Designing a nanobody against a DUF4286 family protein

A tryptophan stands out on one strand of this target, a DUF4286 family protein. It shares the strand with an arginine and valines, while a nearby helical stretch presents leucines and a lysine. Every structure and binding outcome here comes from computation, and nothing is measured.

Target sequence: MAKWLLLVHTECTDPAREAEFNQWYDKTHLPDVLETPGFVRAIRYVNTDPEAVPGKFLAAYEIETEDIERTMATLRERLAKLKEAGRYSDLLVRVSWAVYREISSLTG

Starting nanobody: QVQLVESGGGLVQAGDSLTLSCAASGRTIRGFSMGWFRQHPGKEREFVASIEGFIGSTYYADSVKGRFTISRDDVKNMVYLQMNSLKPEDTAVYYCAAERRQGIPMRPEYVDYWGQGTQVTVSS

Here is the predicted structure of the unmutated complex.
Amino acid sequence: MAKWLLLVHTECTDPAREAEFNQWYDKTHLPDVLETPGFVRAIRYVNTDPEAVPGKFLAAYEIETEDIERTMATLRERLAKLKEAGRYSDLLVRVSWAVYREISSLTG
Amino acid sequence: QVQLVESGGGLVQAGDSLTLSCAASGRTIRGFSMGWFRQHPGKEREFVASIEGFIGSTYYADSVKGRFTISRDDVKNMVYLQMNSLKPEDTAVYYCAAERRQGIPMRPEYVDYWGQGTQVTVSS
């Protein structure tokens, strides 16, 4: 099974509501994304140097799939429907995103 | 380094339709929100429409909702603005714009790349 990483750099559009943004992300958005077939794990990080790399927050998703294009298309369809259904925060700004294929690993 | 080149502007009559095109080069537009702004004589650029690259959500200024439609073709690296039921108040220079930020309507202070603009004139 091929393994992938989706990185999504994000910001909260209103700094005064950042706690609300993080609670929504952690309790609503991450579970919604993880219901997508092939998504196996999600981790969120805070960026310690947003001047060097834009985006105060990072969502990292581990994906296992033989067809990454179909998996990503499924994700995009699901997210569009979830937004229409009112499950999105109006605080979310996506700064950048990228998909990486795992080519090697080492466990310590 | 994204270069944006608009085309399709011109002189039309009120009630006519017009399609603007924006050809992007240098990089794929897949990672960007793409959009259109317009500038009336003596005014600041104002938002018209945008479309995200990630989930494809669209946003429209109230003055154009129901009349204008934005679309994108990431394979051809093109963005389109279909303008229907044009009015004299739609007369402006229209600018294609690219912004790395997605998920919200575009704002001019966050635009990373601008086109040079194309004139649209709507006569009575």
């Amino acid at each position: 099974m091929a393994k992938w990483l989706l990185l999504v750099h994000t910001e909260c559009t209103d700094p005064a509501r950042e706690a609300e943004f993080n609670q929504w992300y952690d309790k609503t958005h991450l579970p919604d994304v993880l219901e997508t077939p092939g998504f196996v794990r999600a981790i969120r990080y805070v960026n310690t140097d947003p001047e060097a790399v834009p985006g105060k927050f990072l969502a990292a998703y581990e994906i296992e799939t033989e067809d990454i294009e179909r998996t990503m298309a499924t994700l995009r369809e699901r997210l569009a429907k979830l937004k229409e259904a009112g499950r999105y925060s109006d605080l979310l700004v996506r700064v950048s995103w990228a998909v990486y294929r795992e080519i090697s690993s080492l466990t310590g | 380094q994204v270069q944006l080149v608009e085309s399709g502007g011109g002189l039309v009559q009120a009630g006519d339709s017009l399609t603007l095109s924006c050809a992007a080069s240098g990089r794929t537009i897949r990672g960007f929100s793409m959009g259109w702004f317009r500038q009336h004589p003596g005014k600041e650029r104002e938002f018209v429409a945008s479309i995200e690259g990630f989930i494809g959500s669209t946003y429209y200024a109230d003055s154009v909702k129901g009349r204008f439609t934005i679309s994108r073709d990431d394979v051809k690296n093109m963005v389109y603005l279909q303008m229907n039921s044009l009015k004299p108040e739609d007369t402006a220079v229209y600018y294609c714009a690219a912004e790395r930020r997605q998920g919200i309507p575009m704002r001019p202070e966050y635009v990373d790349y601008w086109g040079q603009g194309t004139q649209v004139t709507v006569s009575s």

Residues are numbered sequentially along each chain, without an antibody numbering scheme. Each mutant is made from, and compared with, the best design so far, called the template.

The starting binder engages through its CDR2 and CDR3 loops. In CDR2, Glu52 forms salt bridges with target Lys83 and Arg94, while binder Phe54 and Ile55 supply nonpolar packing. CDR3 lies against target Val93 and Arg94.

Q: What is predicted for target engagement with isoleucine in place of Tyr59, in CDR2?

A: Probably no change, and the template stays. The tyrosine's hydrogen bond to target Lys83 disappears, as does binder Glu52's salt bridge to that lysine. Binder Ser57 gains a hydrogen bond to it, which may compensate.

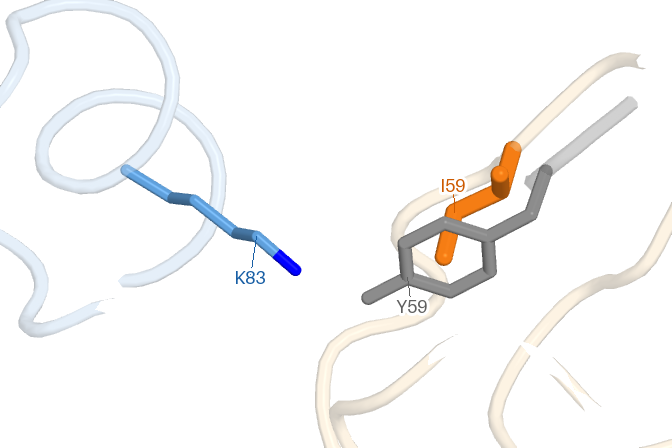
Isoleucine in place of Tyr59 near target Lys83, with the old side chain gray, the new one orange and target residues blue. These views use one predicted model apiece and draw its polar contacts as dashes; the discussion ignores those that don't recur across predictions.

Q: Is the mutant with serine in place of Phe54, in CDR2, expected to outperform the template?

A: No, it is predicted to underperform. The phenylalanine rests against target Arg94 and Trp97, whereas the mutant cannot be placed reliably. A small polar side chain probably cannot replace the ring's broad surface.

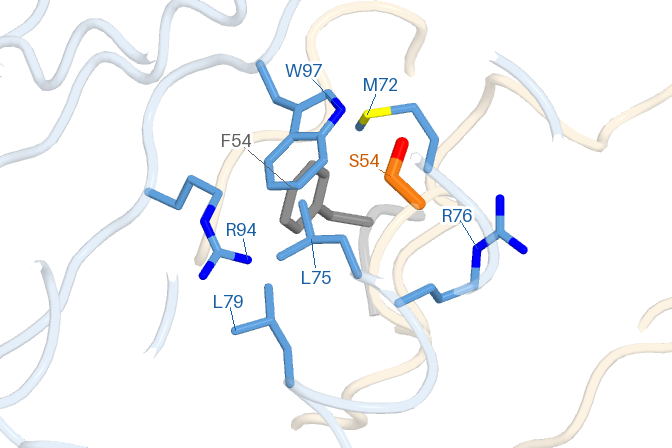
Serine in place of Phe54, with target residues including Leu79, Arg94 and Trp97.

Q: What is the verdict on aspartate in place of Gln102, in CDR3?

A: Strongly beneficial in the prediction, and this becomes the template. Aspartate keeps the glutamine's backbone-to-backbone hydrogen bond with target Arg94, adds a salt bridge to it, and packs against both it and target Trp97. Binder Phe54 also reaches target Leu6 and Met72, and binder Gly103 gains a backbone hydrogen bond to target Lys83. A negative charge beside the arginine plausibly settles both loops.

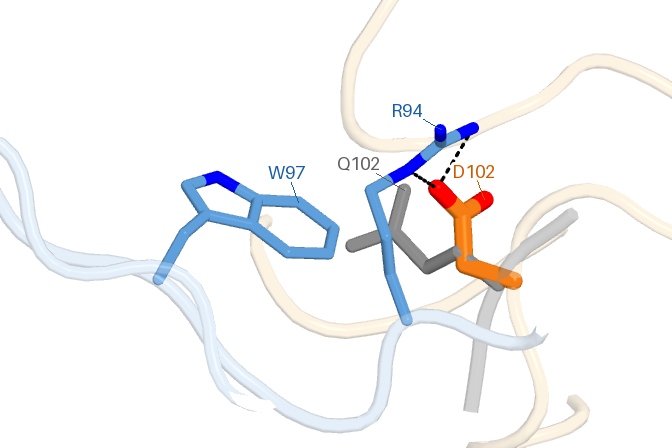
Aspartate in place of Gln102, with target Arg94 and Trp97.

Q: Is binding preserved with leucine in place of Gly53, in CDR2?

A: No, predicted binding is reduced. Glycine only grazes target Trp97, and leucine packs against it. Binder Tyr59 gains packing on target Lys83, but binder Phe54 loses target Leu6, suggesting that the added bulk displaces the neighboring ring.

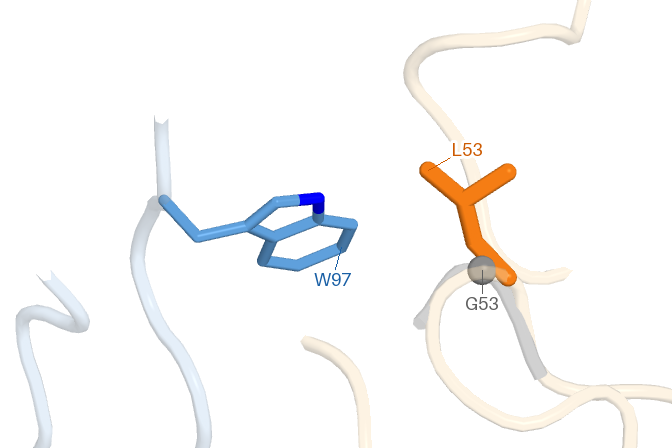
Leucine in place of Gly53, with target Trp97.

Q: What consequence is predicted for glutamate in place of binder Asp102?

A: Probably weaker engagement. The salt bridge and backbone hydrogen bond with target Arg94 survive, but packing against target Arg94 and Trp97 goes, along with binder Gly103's bond to target Lys83. Since the charge is unchanged, the extra methylene group is the likely problem.

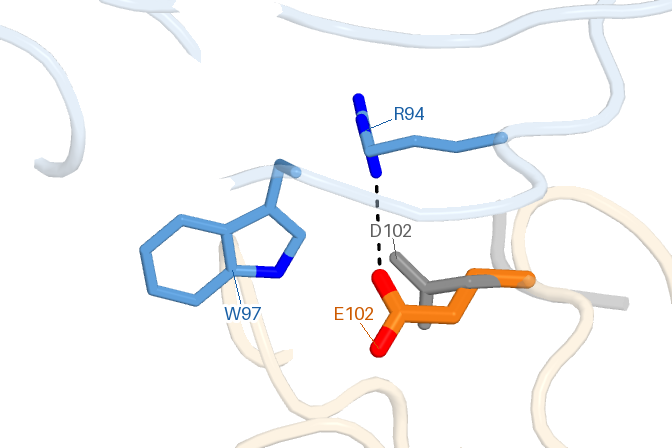
Glutamate in place of Asp102, with target Arg94 and Trp97.

Q: Does isoleucine in place of Arg101, in CDR3, give a mutant that outperforms the template?

A: No, it is predicted to fall far short. Arginine lies against target Val93, and with isoleucine no dependable binding arrangement emerges. Its long, flexible chain may fit where a branched one cannot, though this contact alone does not explain so large a loss.

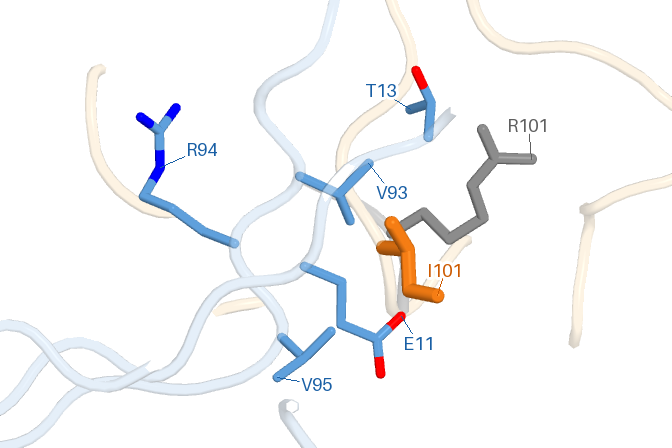
Isoleucine in place of Arg101, overlaid on the template's pose, with target residues including Glu11, Thr13 and Val93.

Q: What is the verdict on tyrosine in place of Ile55, in CDR2?

A: Strongly detrimental, as modelled. Isoleucine meets the helical target residue Leu79, a natural pairing of aliphatic side chains. The mutant's position on the target is uncertain, and its ring may be too large or too polar for this spot.

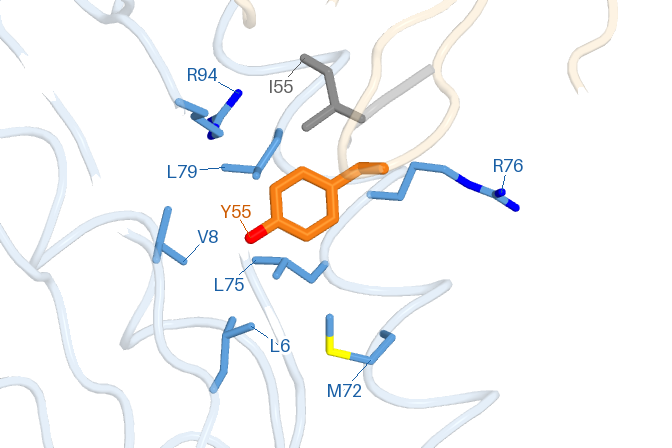
Tyrosine in place of Ile55, with target residues including Leu75, Leu79 and Arg94.

Q: Is binding preserved with lysine in place of binder Asp102?

A: No, it is predicted to drop sharply. Aspartate pairs with target Arg94, while lysine yields no convincing complex. Repulsion between positive charges is a reasonable inference.

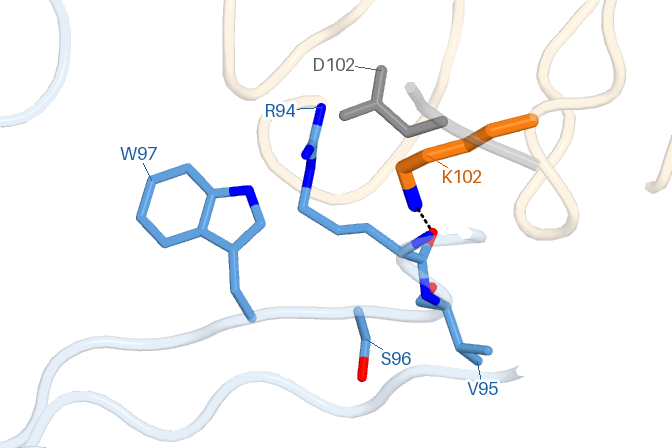
Lysine in place of Asp102, with target Arg94, Val95, Ser96 and Trp97.

Q: What is predicted for engagement with leucine in place of Gly31, in CDR1?

A: Probably stronger engagement, and the edit joins Asp102 in the template. Glycine hardly reaches target Trp97, whereas leucine packs against both Ser96 and Trp97 of the target. It appears to cover strand surface that was left unused.

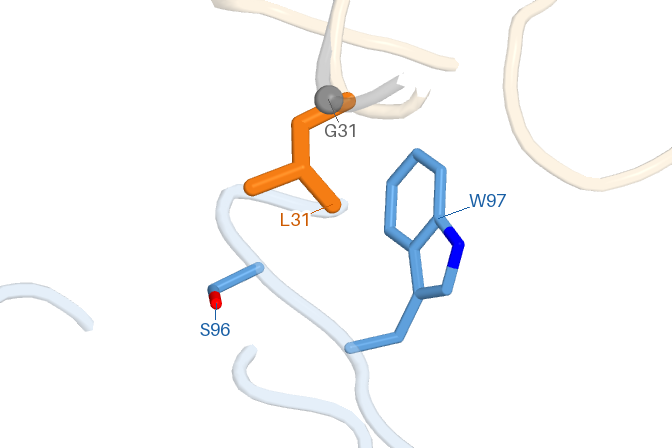
Leucine in place of Gly31, with target Ser96 and Trp97.

Q: Does the mutant with glutamate in place of Arg30, in CDR1, outperform the template?

A: No, its computed binding is far poorer. Arginine only brushes target Trp97, and glutamate holds no stable contact. Binder Phe54 gains target Leu79, but binder Glu52 loses its salt bridge to target Arg94, and binder Asp102 its packing on target Arg94 and Trp97. Reversing a peripheral charge seems to disturb the center of the interface.

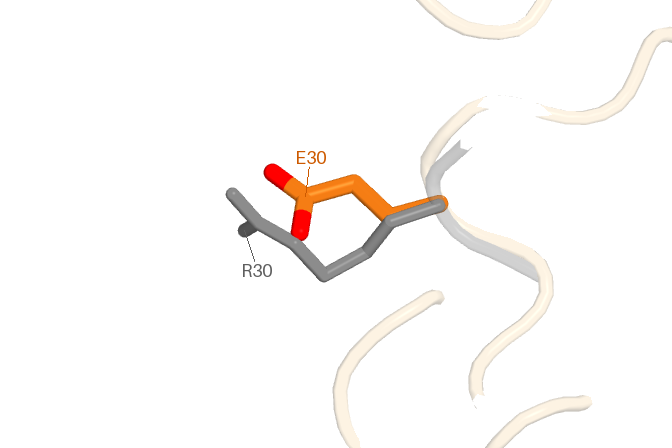
Glutamate in place of Arg30, with the old binder overlaid on the new pose and no target residue close enough to draw.

Q: What is the verdict on leucine in place of Gly103, in CDR3?

A: Strongly detrimental to predicted binding. Glycine's backbone hydrogen bond to target Lys83 gives way to packing on target Asp90. Despite some new packing elsewhere, binder Leu31 loses target Trp97, binder Glu52 its bridge to target Arg94, and binder Tyr59 its bond to target Lys83. A side chain here probably shifts the whole binder.

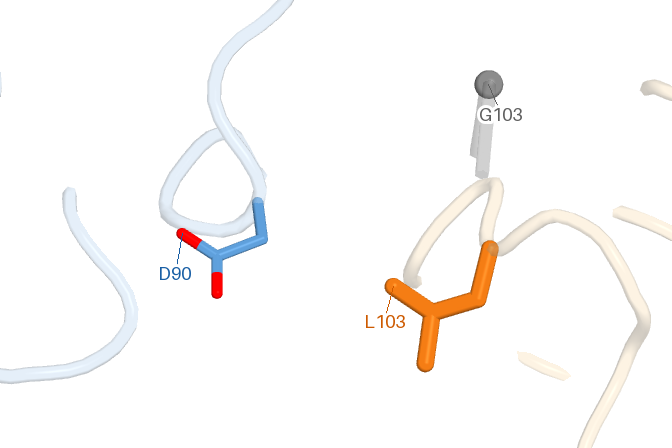
Leucine in place of Gly103 near target Asp90, with the old binder overlaid on the new pose.

Q: Is binding preserved with tryptophan in place of binder Gly103?

A: No, it is expected to be greatly reduced. The ring spreads over target Tyr88, Ser89 and Asp90, but the backbone bond to target Lys83 goes, and the other gains and losses match those with leucine. Such different side chains causing the same disruption suggests that bulk itself is the trouble.

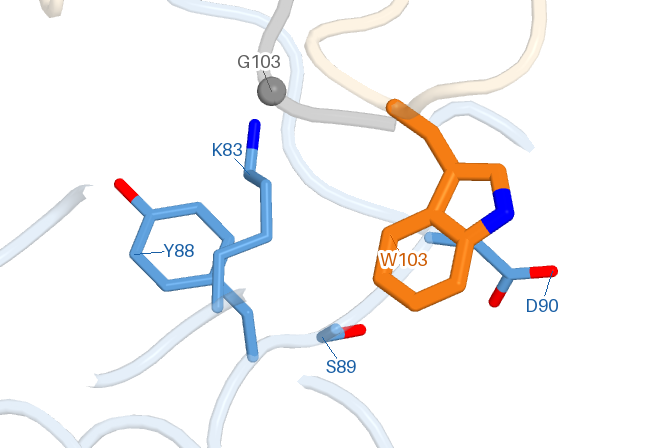
Tryptophan in place of Gly103 near target Lys83, Tyr88, Ser89 and Asp90, with the old binder overlaid on the new pose.

Q: What consequence is predicted for glutamine in place of Glu99, in CDR3?

A: Probably stronger engagement, and the edit is carried forward with Leu31 and Asp102. Neither side chain makes lasting contact with the target, and binder Ile104 loses its packing on target Thr13. The contacts do not explain the gain, though removing a charge might favor the loop's bound shape.

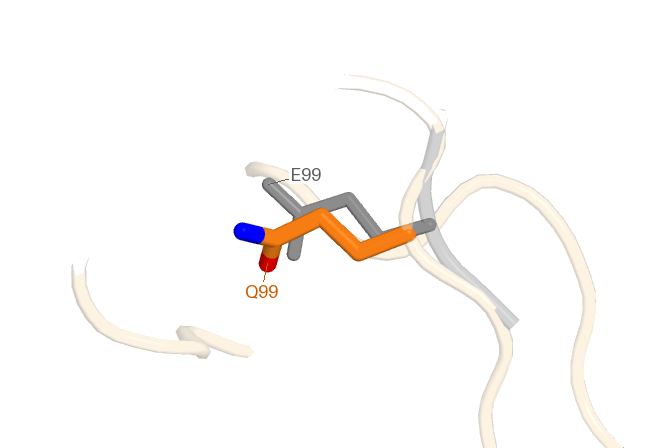
Glutamine in place of Glu99, with no target residue close enough to draw.

Q: Does serine in place of binder Gly53 improve on the template?

A: No, the mutant is predicted to underperform. Serine turns a glancing contact with target Trp97 into a hydrogen bond, and binder Phe54 gains target Met72 and Leu75, but binder Asp102 no longer packs against the tryptophan. With leucine also unfavorable, this position may need glycine's small size or backbone freedom.

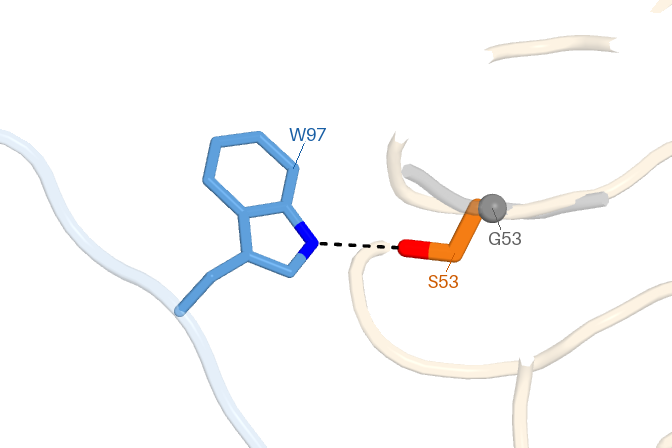
Serine in place of Gly53, with target Trp97.

Q: What is the verdict on asparagine in place of binder Asp102?

A: Strongly detrimental in the prediction, with no well-defined complex. Asparagine is nearly aspartate's size but cannot form its salt bridge with target Arg94. Taken with glutamine, glutamate and lysine, this suggests that both short reach and negative charge matter.

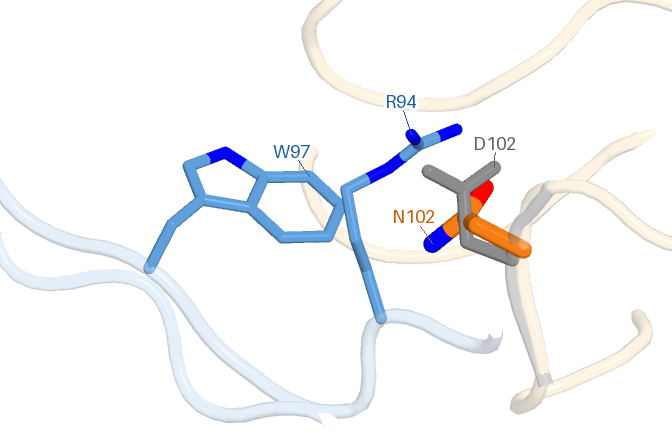
Asparagine in place of Asp102, overlaid on the template's pose, with target Arg94 and Trp97.

Q: Is binding preserved with tyrosine in place of binder Leu31?

A: No, modelled binding is much weaker. Tyrosine still packs against target Trp97 and adds a hydrogen bond to its backbone, but gives up leucine's contact with target Ser96. Binder Arg30, which bonds to the same backbone in the current template, loses that bond. The larger ring may be displacing its neighbor.

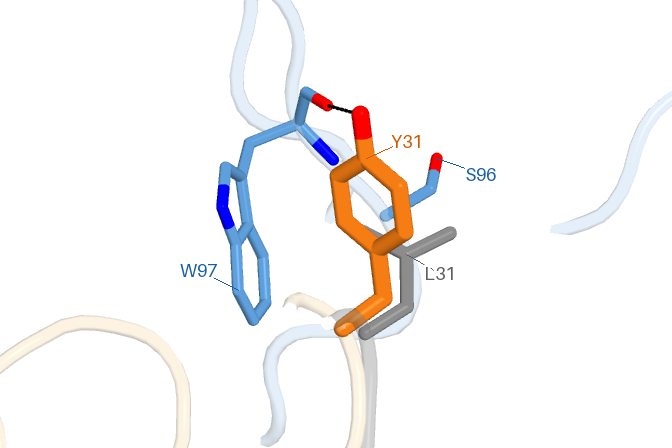
Tyrosine in place of Leu31, with target Ser96 and Trp97.

Q: What is predicted for engagement with aspartate in place of Glu52, in CDR2?

A: Probably much weaker engagement. Glutamate bridges target Lys83 and Arg94, while aspartate scarcely reaches either. Binder Ile55 also trades target Lys83 for target Ala80, Tyr88 and Arg94. Here the longer acid seems necessary to span the gap.

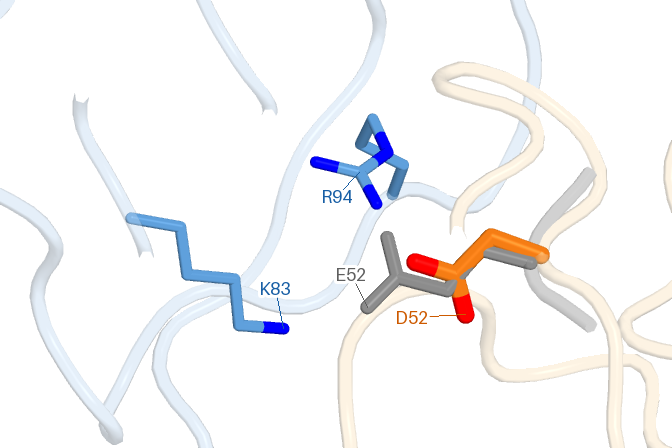
Aspartate in place of Glu52, with target Lys83 and Arg94.

Q: Does the mutant with tyrosine in place of binder Arg30 outperform the template?

A: No, it is predicted to bind less well. Arginine's hydrogen bond to the backbone of target Trp97 is replaced by packing on that residue, and binder Phe54 gains target Met72 and Leu75. As glutamate also fares poorly, arginine's positive charge or long, hydrogen-donating side chain may be what counts.

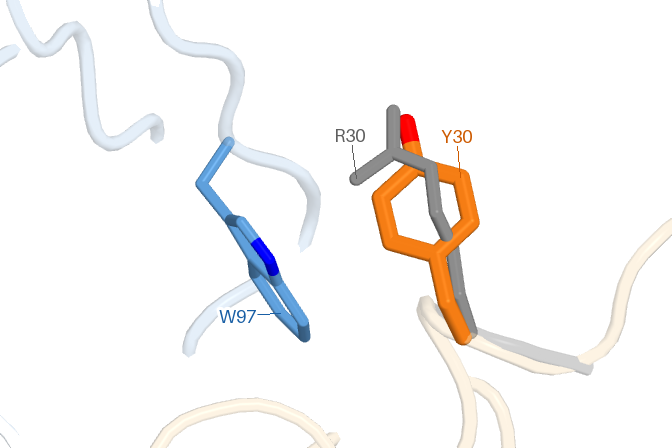
Tyrosine in place of Arg30, with target Trp97.

The best design overall carries leucine in place of Gly31, glutamine in place of Glu99 and aspartate in place of Gln102. It is predicted to bind far better than the starting nanobody, with a confidently modelled interface.

Final nanobody: QVQLVESGGGLVQAGDSLTLSCAASGRTIRLFSMGWFRQHPGKEREFVASIEGFIGSTYYADSVKGRFTISRDDVKNMVYLQMNSLKPEDTAVYYCAAQRRDGIPMRPEYVDYWGQGTQVTVSS

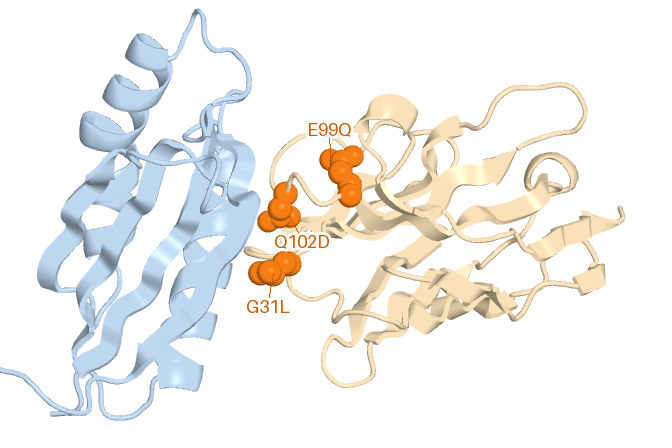
The whole final complex, with the target pale blue, the binder pale orange and side chains that differ from the start as orange spheres.

The predictions favor a binder that meets target Arg94 and Lys83 with acids of matched length: a short aspartate at binder position 102 for the arginine, and a longer glutamate at 52 for both. Around these they favor nonpolar packing, with binder Phe54 against target Leu6, Arg94 and Trp97, binder Ile55 against target Leu79 and Lys83, and binder Leu31 over target Ser96 and Trp97.

Along the strand, binder Arg30 bonds to the backbone of target Trp97, and binder Arg101 rests on target Val93. Binder Arg100 and Ile104 also touch the strand but are untested. Neutral glutamine is preferred to glutamate at binder position 99, and position 59 tolerates isoleucine.

The predictions disfavor adding side chains at binder Gly53 or Gly103, putting tyrosine at 31 or 55, shrinking Phe54 to serine, replacing Arg30 or Arg101, changing either acid's length, or removing the negative charge at 102. A new contact appears to help only when the existing ones around target Lys83, Arg94 and Trp97 stay in place.